Q: Which surface of this bacterial toxin does the nanobody cover?

Toxin: MSEFDWNDEKNLFLEKTRGIGFEDVVFHIHNGDVLDVIRHPDKDRYPNQNIIILNVEGYVYLVPYVKEKGTRFLKTIIPSRKATREYLA

Starting nanobody: QVQLVESGGGLVQAGDSLRLSCAASGRTSRINAMAWFRQAPGKEREFVAAINLRRGSTYYADSVRGRFTISKDNAKNTVNLRMNSLKSEDTAIYYCAAQATEEDSSGEPTSEEVYWGQGTQVTVSS

Folding the sequences together gives this model.
């Protein structure tokens, strides 16, 4: 089982439109750049999701994921102005 | 959720032009970007073009730059792909994709999904 997995088409979409992909996320996780891991605040819509709060070179990204049989399946990579203020200000 | 319907595909000759359309319906207010991907027989799905719906910024694969144009029609939640100077290598099923975020009460995005259409066939004969 891989430690992380993701949808390849989503990864390509993110790389092209946002300039960051899941390989970058994995690099920063292993680099010790995780600031927090929280339960997704919308438990009704996303009852099984957690969010990695990730520092990427001074800007914070939210990385929602679900855990499937020991693998963290990464769902998306969301830049967060609010979390940047809260965690890095 | 979000439903996407592609149209405009067909059989054309090399050098011809086509215009593909992708109409979004459902919960469309949170769509922030739309894109076209394609998949040729025996190949992996590949990126073609994308547009950021807020800024209007466009992005293209190198193989289509200068020949294809992505644009939006804000009044209809529709994104178009105008394809000029078509080549046999452009033969593929073309898929529309839309990226949509959900924001909390403070306007902070907390989730994001990509929705896909079922595809439209483009065949370019030599």
């Amino acid at each position: 089982m891989s430690e992380f997995d993701w949808n390849d088409e989503k990864n390509l979409f993110l790389e092209k439109t946002r300039g960051i992909g899941f390989e970058d996320v994995v690099f920063h996780i292993h680099n010790g750049d995780v600031l927090d891991v929280i339960r997704h605040p919308d438990k009704d819509r996303y009852p099984n999701q957690n969010i990695i709060i990730l520092n990427v070179e001074g800007y914070v990204y939210l990385v929602p994921y679900v855990k499937e049989k020991g693998t963290r399946f990464l769902k998306t990579i969301i830049p967060s102005r609010k979390a940047t203020r809260e965690y890095l200000a | 959720q979000v439903q996407l319907v592609e149209s405009g595909g067909g059989l054309v000759q090399a050098g011809d032009s086509l215009r593909l359309s992708c109409a979004a319906s459902g919960r469309t207010s949170r769509i922030n970007a739309m894109a076209w991907f394609r998949q040729a027989p025996g190949k992996e799905r590949e990126f073609v073009a994308a547009i950021n719906l807020r800024r209007g910024s466009t992005y293209y694969a190198d193989s289509v730059r200068g020949r294809f144009t992505i644009s939006k029609d804000n009044a209809k939640n529709t994104v178009n792909l105008r394809m000029n100077s078509l080549k046999s290598e452009d033969t593929a099923i073309y898929y529309c994709a839309a990226q949509a975020t959900e924001e909390d009460s403070s306007g902070e995005p907390t989730s994001e999904e990509v929705y896909w259409g079922q595809g439209t066939q483009v065949t370019v004969s030599s």

A: It covers the toxin's helix from Glu9 to Arg18, loops bearing His40, Arg45, Tyr46, Thr76 and Ile78, and nearby Lys82. Numbering is sequential along each chain, with no antibody scheme. All structures and binding outcomes here are computed, not measured.

Q: What happens when the nanobody's CDR3 takes glutamate 102 to valine and proline 109 to phenylalanine?

A: Predicted binding is greatly reduced. Glu102 forms a salt bridge with the toxin's Arg45, and Pro109 rests on its Ile78. The mutant has no reliable placement, and either lost charge or added bulk could be responsible.

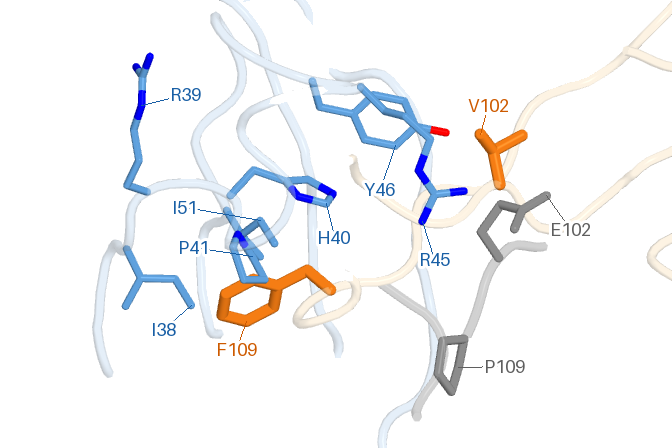
Glutamate 102 to valine and proline 109 to phenylalanine, overlaid on the earlier pose near the toxin's Arg45 and His40, with old side chains gray, new ones orange and toxin residues blue. Throughout, dashed lines are the polar contacts of just the one model drawn; the description keeps to bonds found in a majority of the models.

Q: And proline 109 to valine alone?

A: Predicted binding is essentially unchanged. Valine, similarly small and nonpolar, keeps the contact with the toxin's Ile78. Proline stays.

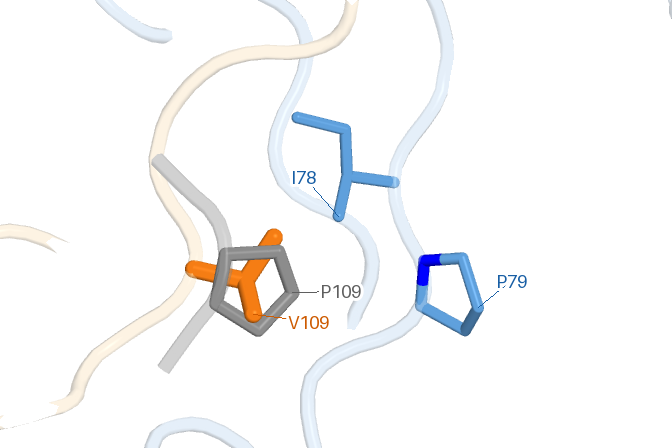
Proline 109 to valine, beside the toxin's Ile78 and Pro79.

Q: What about serine 106 to threonine, also in CDR3?

A: It makes no real difference to predicted binding. Both residues only graze the toxin's Lys82, so the extra methyl is not adopted.

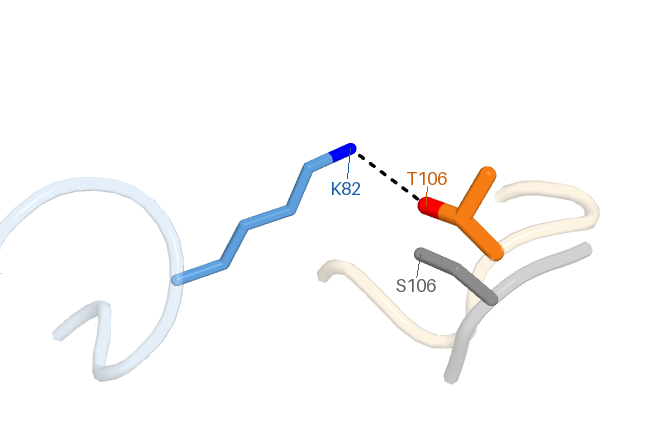
Serine 106 to threonine, near the toxin's Lys82.

Q: How does valine 114 to proline, late in CDR3, fare?

A: It is predicted to weaken binding. Valine lies against the toxin's Lys10 and Phe13, whereas the mutant's position is uncertain. Proline's ring may distort the backbone here.

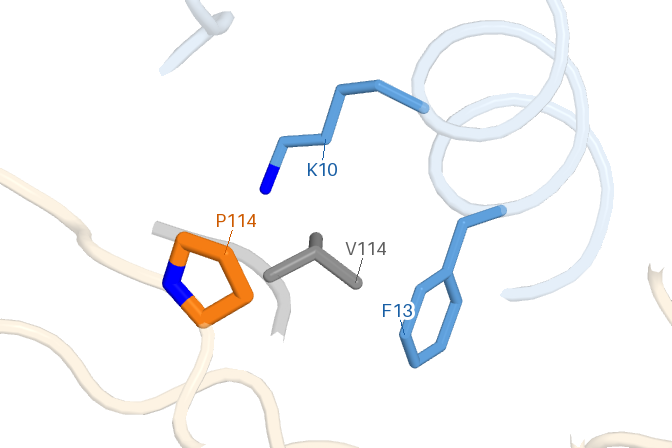
Valine 114 to proline, with the toxin's Lys10 and Phe13.

Q: Suppose CDR2 takes tyrosine 59 to leucine, alongside glutamate 102 to arginine and valine 114 to isoleucine?

A: This mutant is predicted to bind more weakly. Tyr59 only skims the toxin's Lys16 and Thr17, but the other two residues make real contacts. Arg102 could repel the toxin's Arg45, though without a dependable pose or separate tests that remains a guess.

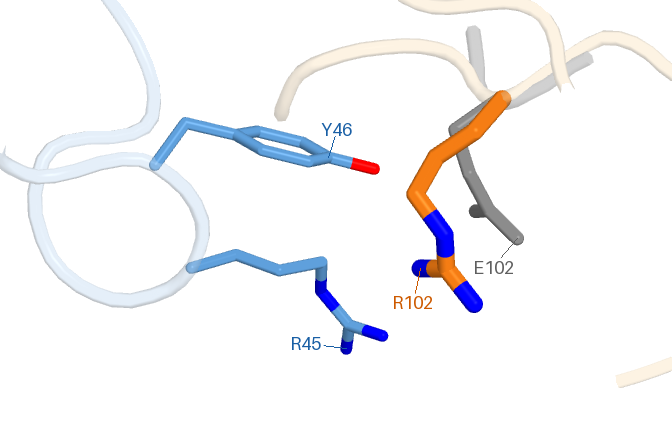
Glutamate 102 to arginine, near the toxin's Arg45 and Tyr46.

Q: What does alanine 35 to proline do, at the end of CDR1?

A: It is predicted to weaken binding sharply. Alanine sits against the toxin's Phe13, and the mutant finds no convincing fit. Proline may disrupt the strand supporting that contact.

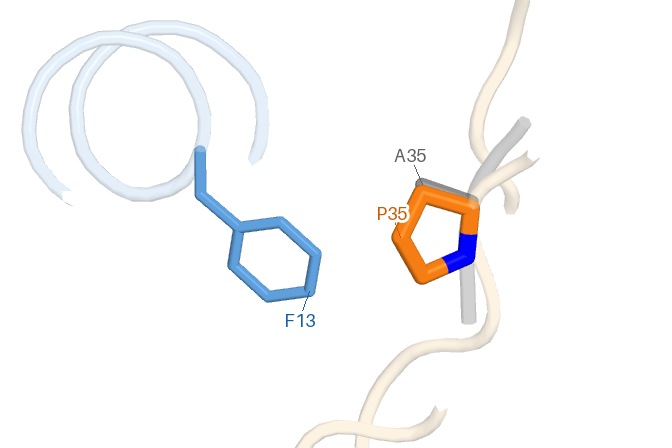
Alanine 35 to proline, beside the toxin's Phe13.

Q: And alanine 35 to leucine?

A: Predicted binding is again greatly reduced, with no trustworthy pose. Together, the two mutants suggest that the toxin's Phe13 leaves room only for something small here.

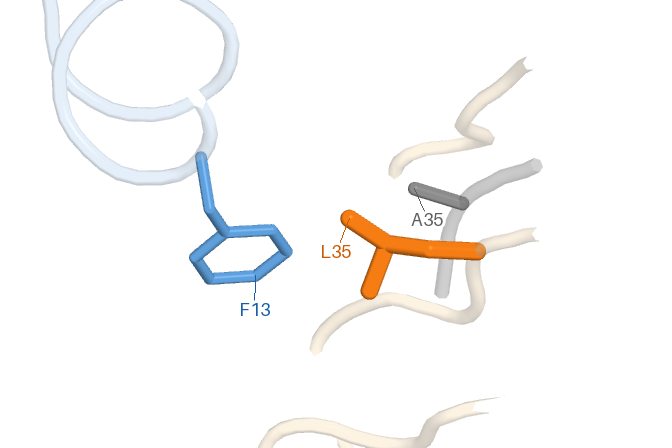
Alanine 35 to leucine, beside the toxin's Phe13.

Q: What about serine 106 to proline?

A: The mutant is predicted to bind more weakly and cannot be placed with confidence. Serine hardly reaches the toxin's Lys82 and threonine is tolerated, so proline probably disturbs the loop's shape. The starting nanobody remains the best design so far.

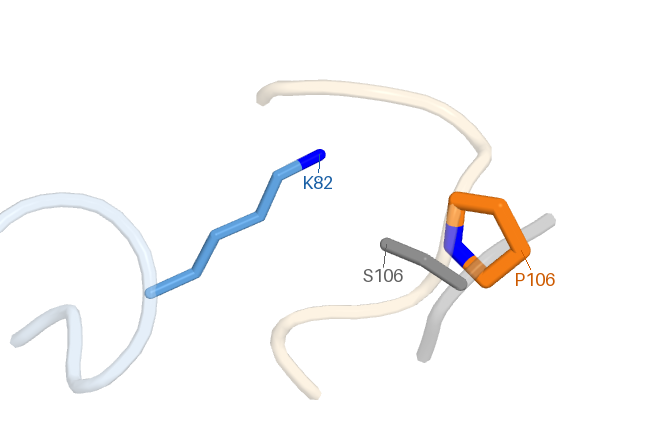
Serine 106 to proline, near the toxin's Lys82.

Q: How about glutamine 99 to isoleucine, serine 111 to asparagine and glutamate 112 to aspartate, all in CDR3?

A: Predicted binding is improved, and all three carry forward. Ile99 offers the toxin's Phe13 a more hydrophobic partner. Asn111 still leans on the toxin's Tyr46 but hydrogen-bonds to its Gln49 instead. The shorter Asp112 keeps the salt bridge to the toxin's Arg18 and the hydrogen bond to its Thr76, while losing its Lys10 and Ile78. No single mutation can claim the gain.

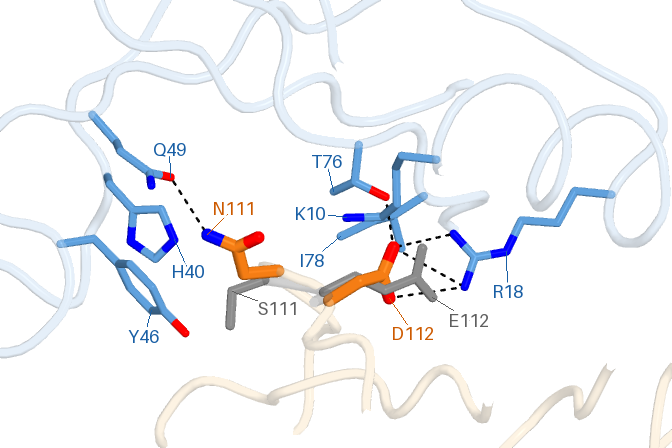
Serine 111 to asparagine and glutamate 112 to aspartate, among the toxin's Lys10, Arg18, Tyr46, Gln49 and Thr76.

Q: What does proline 109 to valine do on this background?

A: Predicted binding stays about level. Valine again covers the toxin's Ile78, while contacts elsewhere come and go. Proline is retained.

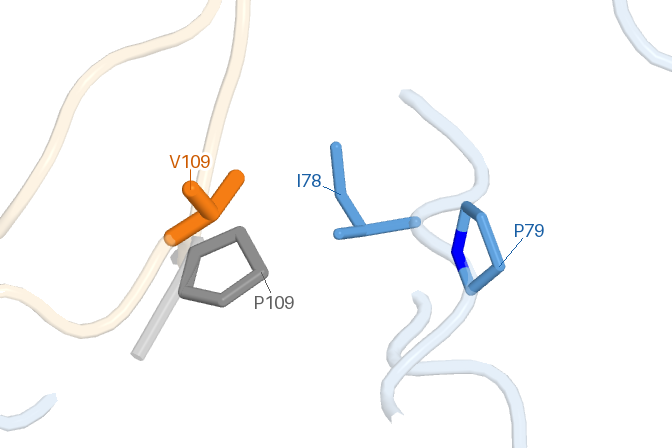
Proline 109 to valine, next to the toxin's Ile78 and Pro79.

Q: And aspartate 112 to asparagine with valine 114 to isoleucine?

A: The pair is predicted to weaken binding severely, leaving no credible pose. Neutral asparagine cannot keep Asp112's salt bridge with the toxin's Arg18. Isoleucine might also fit poorly where valine meets the toxin's Lys10, so the cause is unresolved.

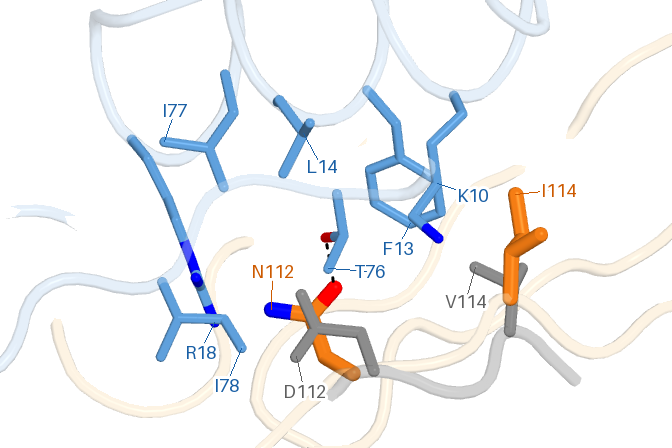
Aspartate 112 to asparagine and valine 114 to isoleucine, near the toxin's Lys10, Phe13, Arg18 and Thr76.

Q: What happens with asparagine 32 to aspartate, in CDR1?

A: It is predicted to strengthen binding, giving a new best design so far. A hydrogen bond to the toxin's Arg18 becomes a salt bridge, and the nanobody's Asp112 regains its bridge to the toxin's Lys10. Adding charge with little change in shape seems to suit this basic patch.

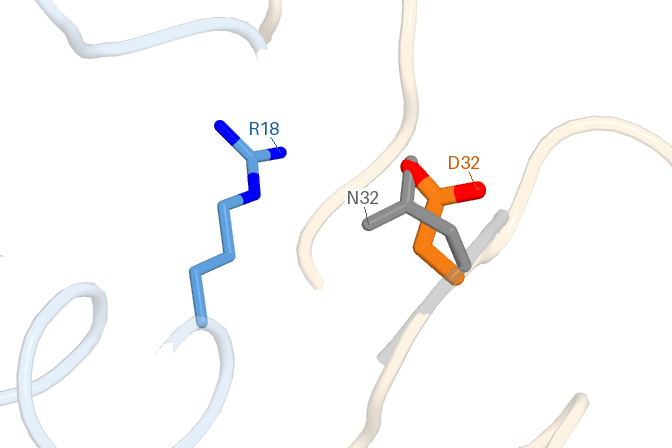
Asparagine 32 to aspartate, beside the toxin's Arg18.

Q: What about threonine 110 to isoleucine, in CDR3?

A: Predicted binding holds steady, so threonine stays. Packing shifts from the toxin's Leu62 to its His40, while the hydrogen bond to His40 survives, presumably because it uses the backbone.

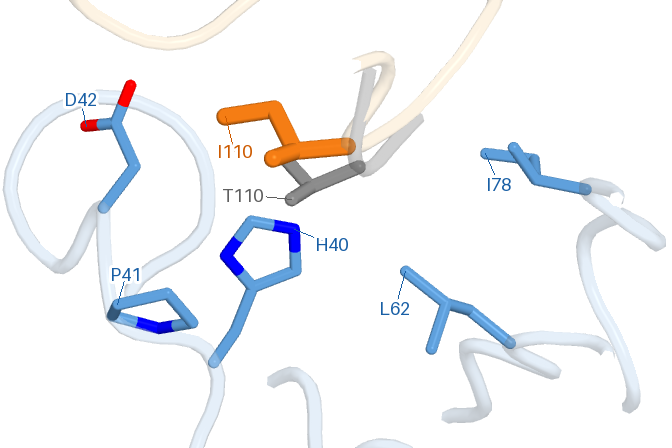
Threonine 110 to isoleucine, near the toxin's His40 and Leu62.

Q: And valine 114 to methionine?

A: This mutant is predicted to bind more tightly and becomes the best design so far. Methionine touches the toxin's Lys10 and Phe13, as valine does, but its longer, flexible chain may fit them more closely. The nanobody's Ala33 and Tyr59 also gain contacts with that helix.

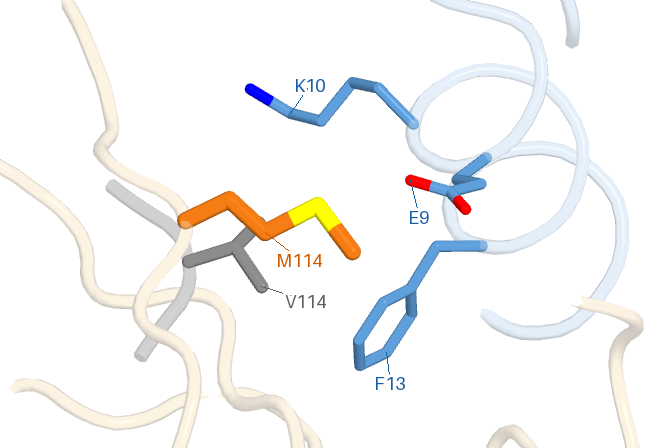
Valine 114 to methionine, with the toxin's Glu9, Lys10 and Phe13.

Q: How does alanine 98 to valine, early in CDR3, fare?

A: Predicted binding is much the same, and alanine is kept. Neither residue more than brushes the toxin's Phe13. The bridge from the nanobody's Asp32 to the toxin's Arg18 drops out without evident cost.

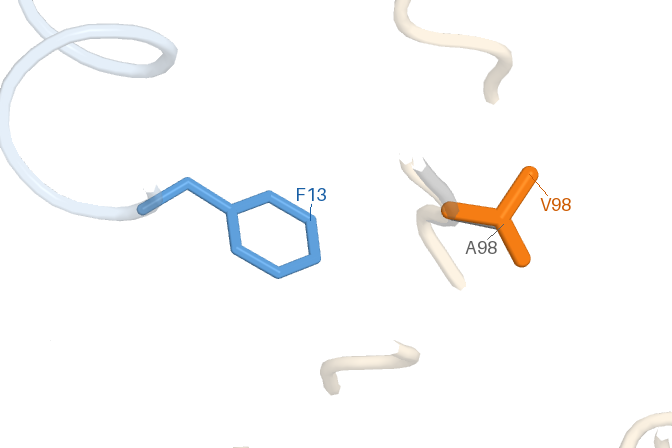
Alanine 98 to valine, near the toxin's Phe13.

Q: What about alanine 33 to serine in CDR1, with glutamate 108 to aspartate in CDR3?

A: Predicted binding is improved, and both join the best design so far. Ser33 stays on the toxin's Phe13 but leaves its Thr17, while Asp108 remains against its Lys82. The nanobody's Asp104 gains a salt bridge to that lysine, and its Phe37 reaches Phe13, although its framework Arg45 loses a bridge to the toxin's Glu9. The benefit may be indirect, and neither mutation is tested alone.

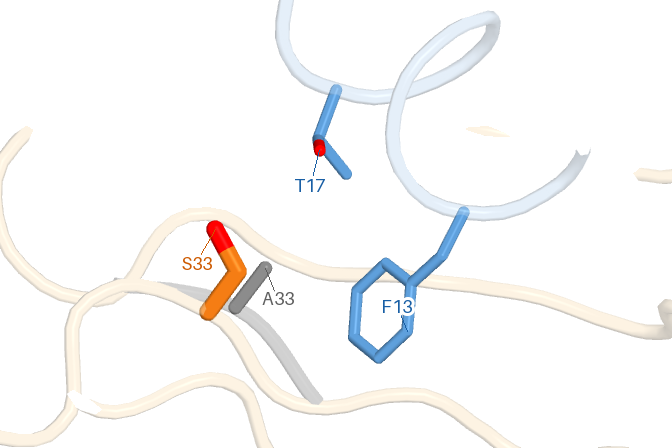
Alanine 33 to serine, beside the toxin's Phe13 and Thr17.

Q: And alanine 97 to glutamine, at the base of CDR3?

A: The mutant is predicted to bind far more weakly. Both residues scarcely contact the toxin's Phe13, yet the nanobody's Ala35 and Phe37 lose that ring, and its Asp32 loses the toxin's Arg18. The larger, polar side chain probably disturbs the surrounding packing.

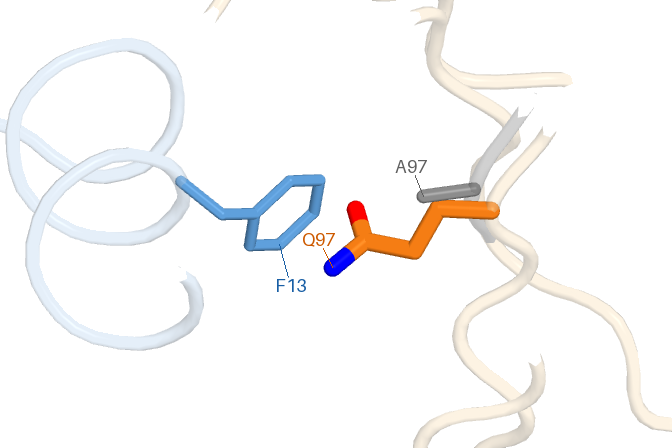
Alanine 97 to glutamine, near the toxin's Phe13.

Q: What do tyrosine 59 to arginine and threonine 110 to serine do?

A: They are predicted to weaken binding and are not kept. Tyr59 spans the toxin's Lys16 and Thr17, whereas arginine meets only the like-charged lysine. Ser110 keeps the backbone bond to the toxin's His40, but neighbouring Pro109 loses the toxin's Ile78. Either mutation could be responsible.

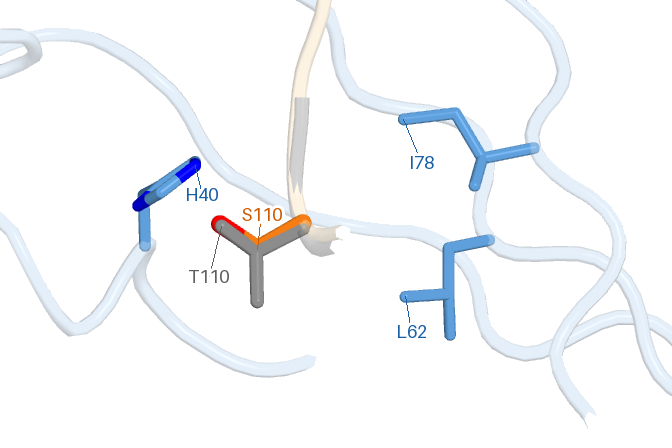
Threonine 110 to serine, near the toxin's His40, Leu62 and Ile78.

Q: Which design is best overall?

A: The one combining Asp32, Ser33, Ile99, Asp108, Asn111, Asp112 and Met114. It is predicted to bind far more tightly than the start, with a confidently modelled interface.

Its sequence: QVQLVESGGGLVQAGDSLRLSCAASGRTSRIDSMAWFRQAPGKEREFVAAINLRRGSTYYADSVRGRFTISKDNAKNTVNLRMNSLKSEDTAIYYCAAIATEEDSSGDPTNDEMYWGQGTQVTVSS

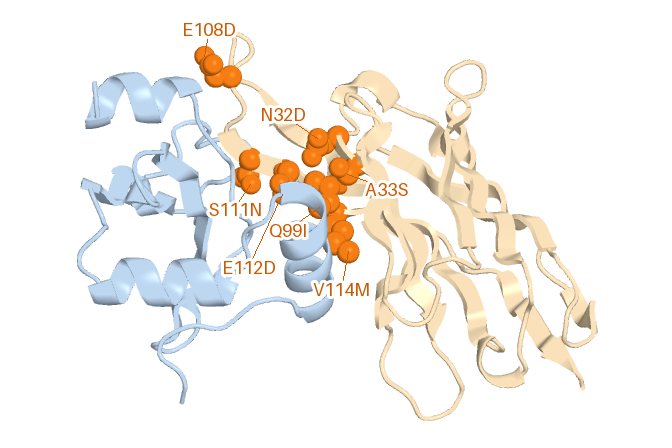
The final complex, with the toxin pale blue, the nanobody pale orange and side chains differing from the start as orange spheres.

Q: What does this toxin want from a binder?

A: The predictions favor a snug, mostly nonpolar cradle for the toxin's Phe13, built from small residues at nanobody positions 33 and 35, with Phe37, Ile99 and Met114 around them and a small Ala97 nearby.

They also favor acids facing the toxin's basic residues: Asp32 at Arg18, Asp112 at Lys10 and Arg18, Glu102 at Arg45, and Asp104 at Lys82. Nanobody position 109 accepts proline or valine against the toxin's Ile78, while the backbone at 110 and polar Asn111 hydrogen-bond to the toxin's His40 and Gln49.

They disfavor bulk at nanobody positions 35 and 97, and proline at 35, 106 or 114. Removing the acid at 102 or 112, or replacing Tyr59, also looks risky, though that evidence comes only from combined mutations.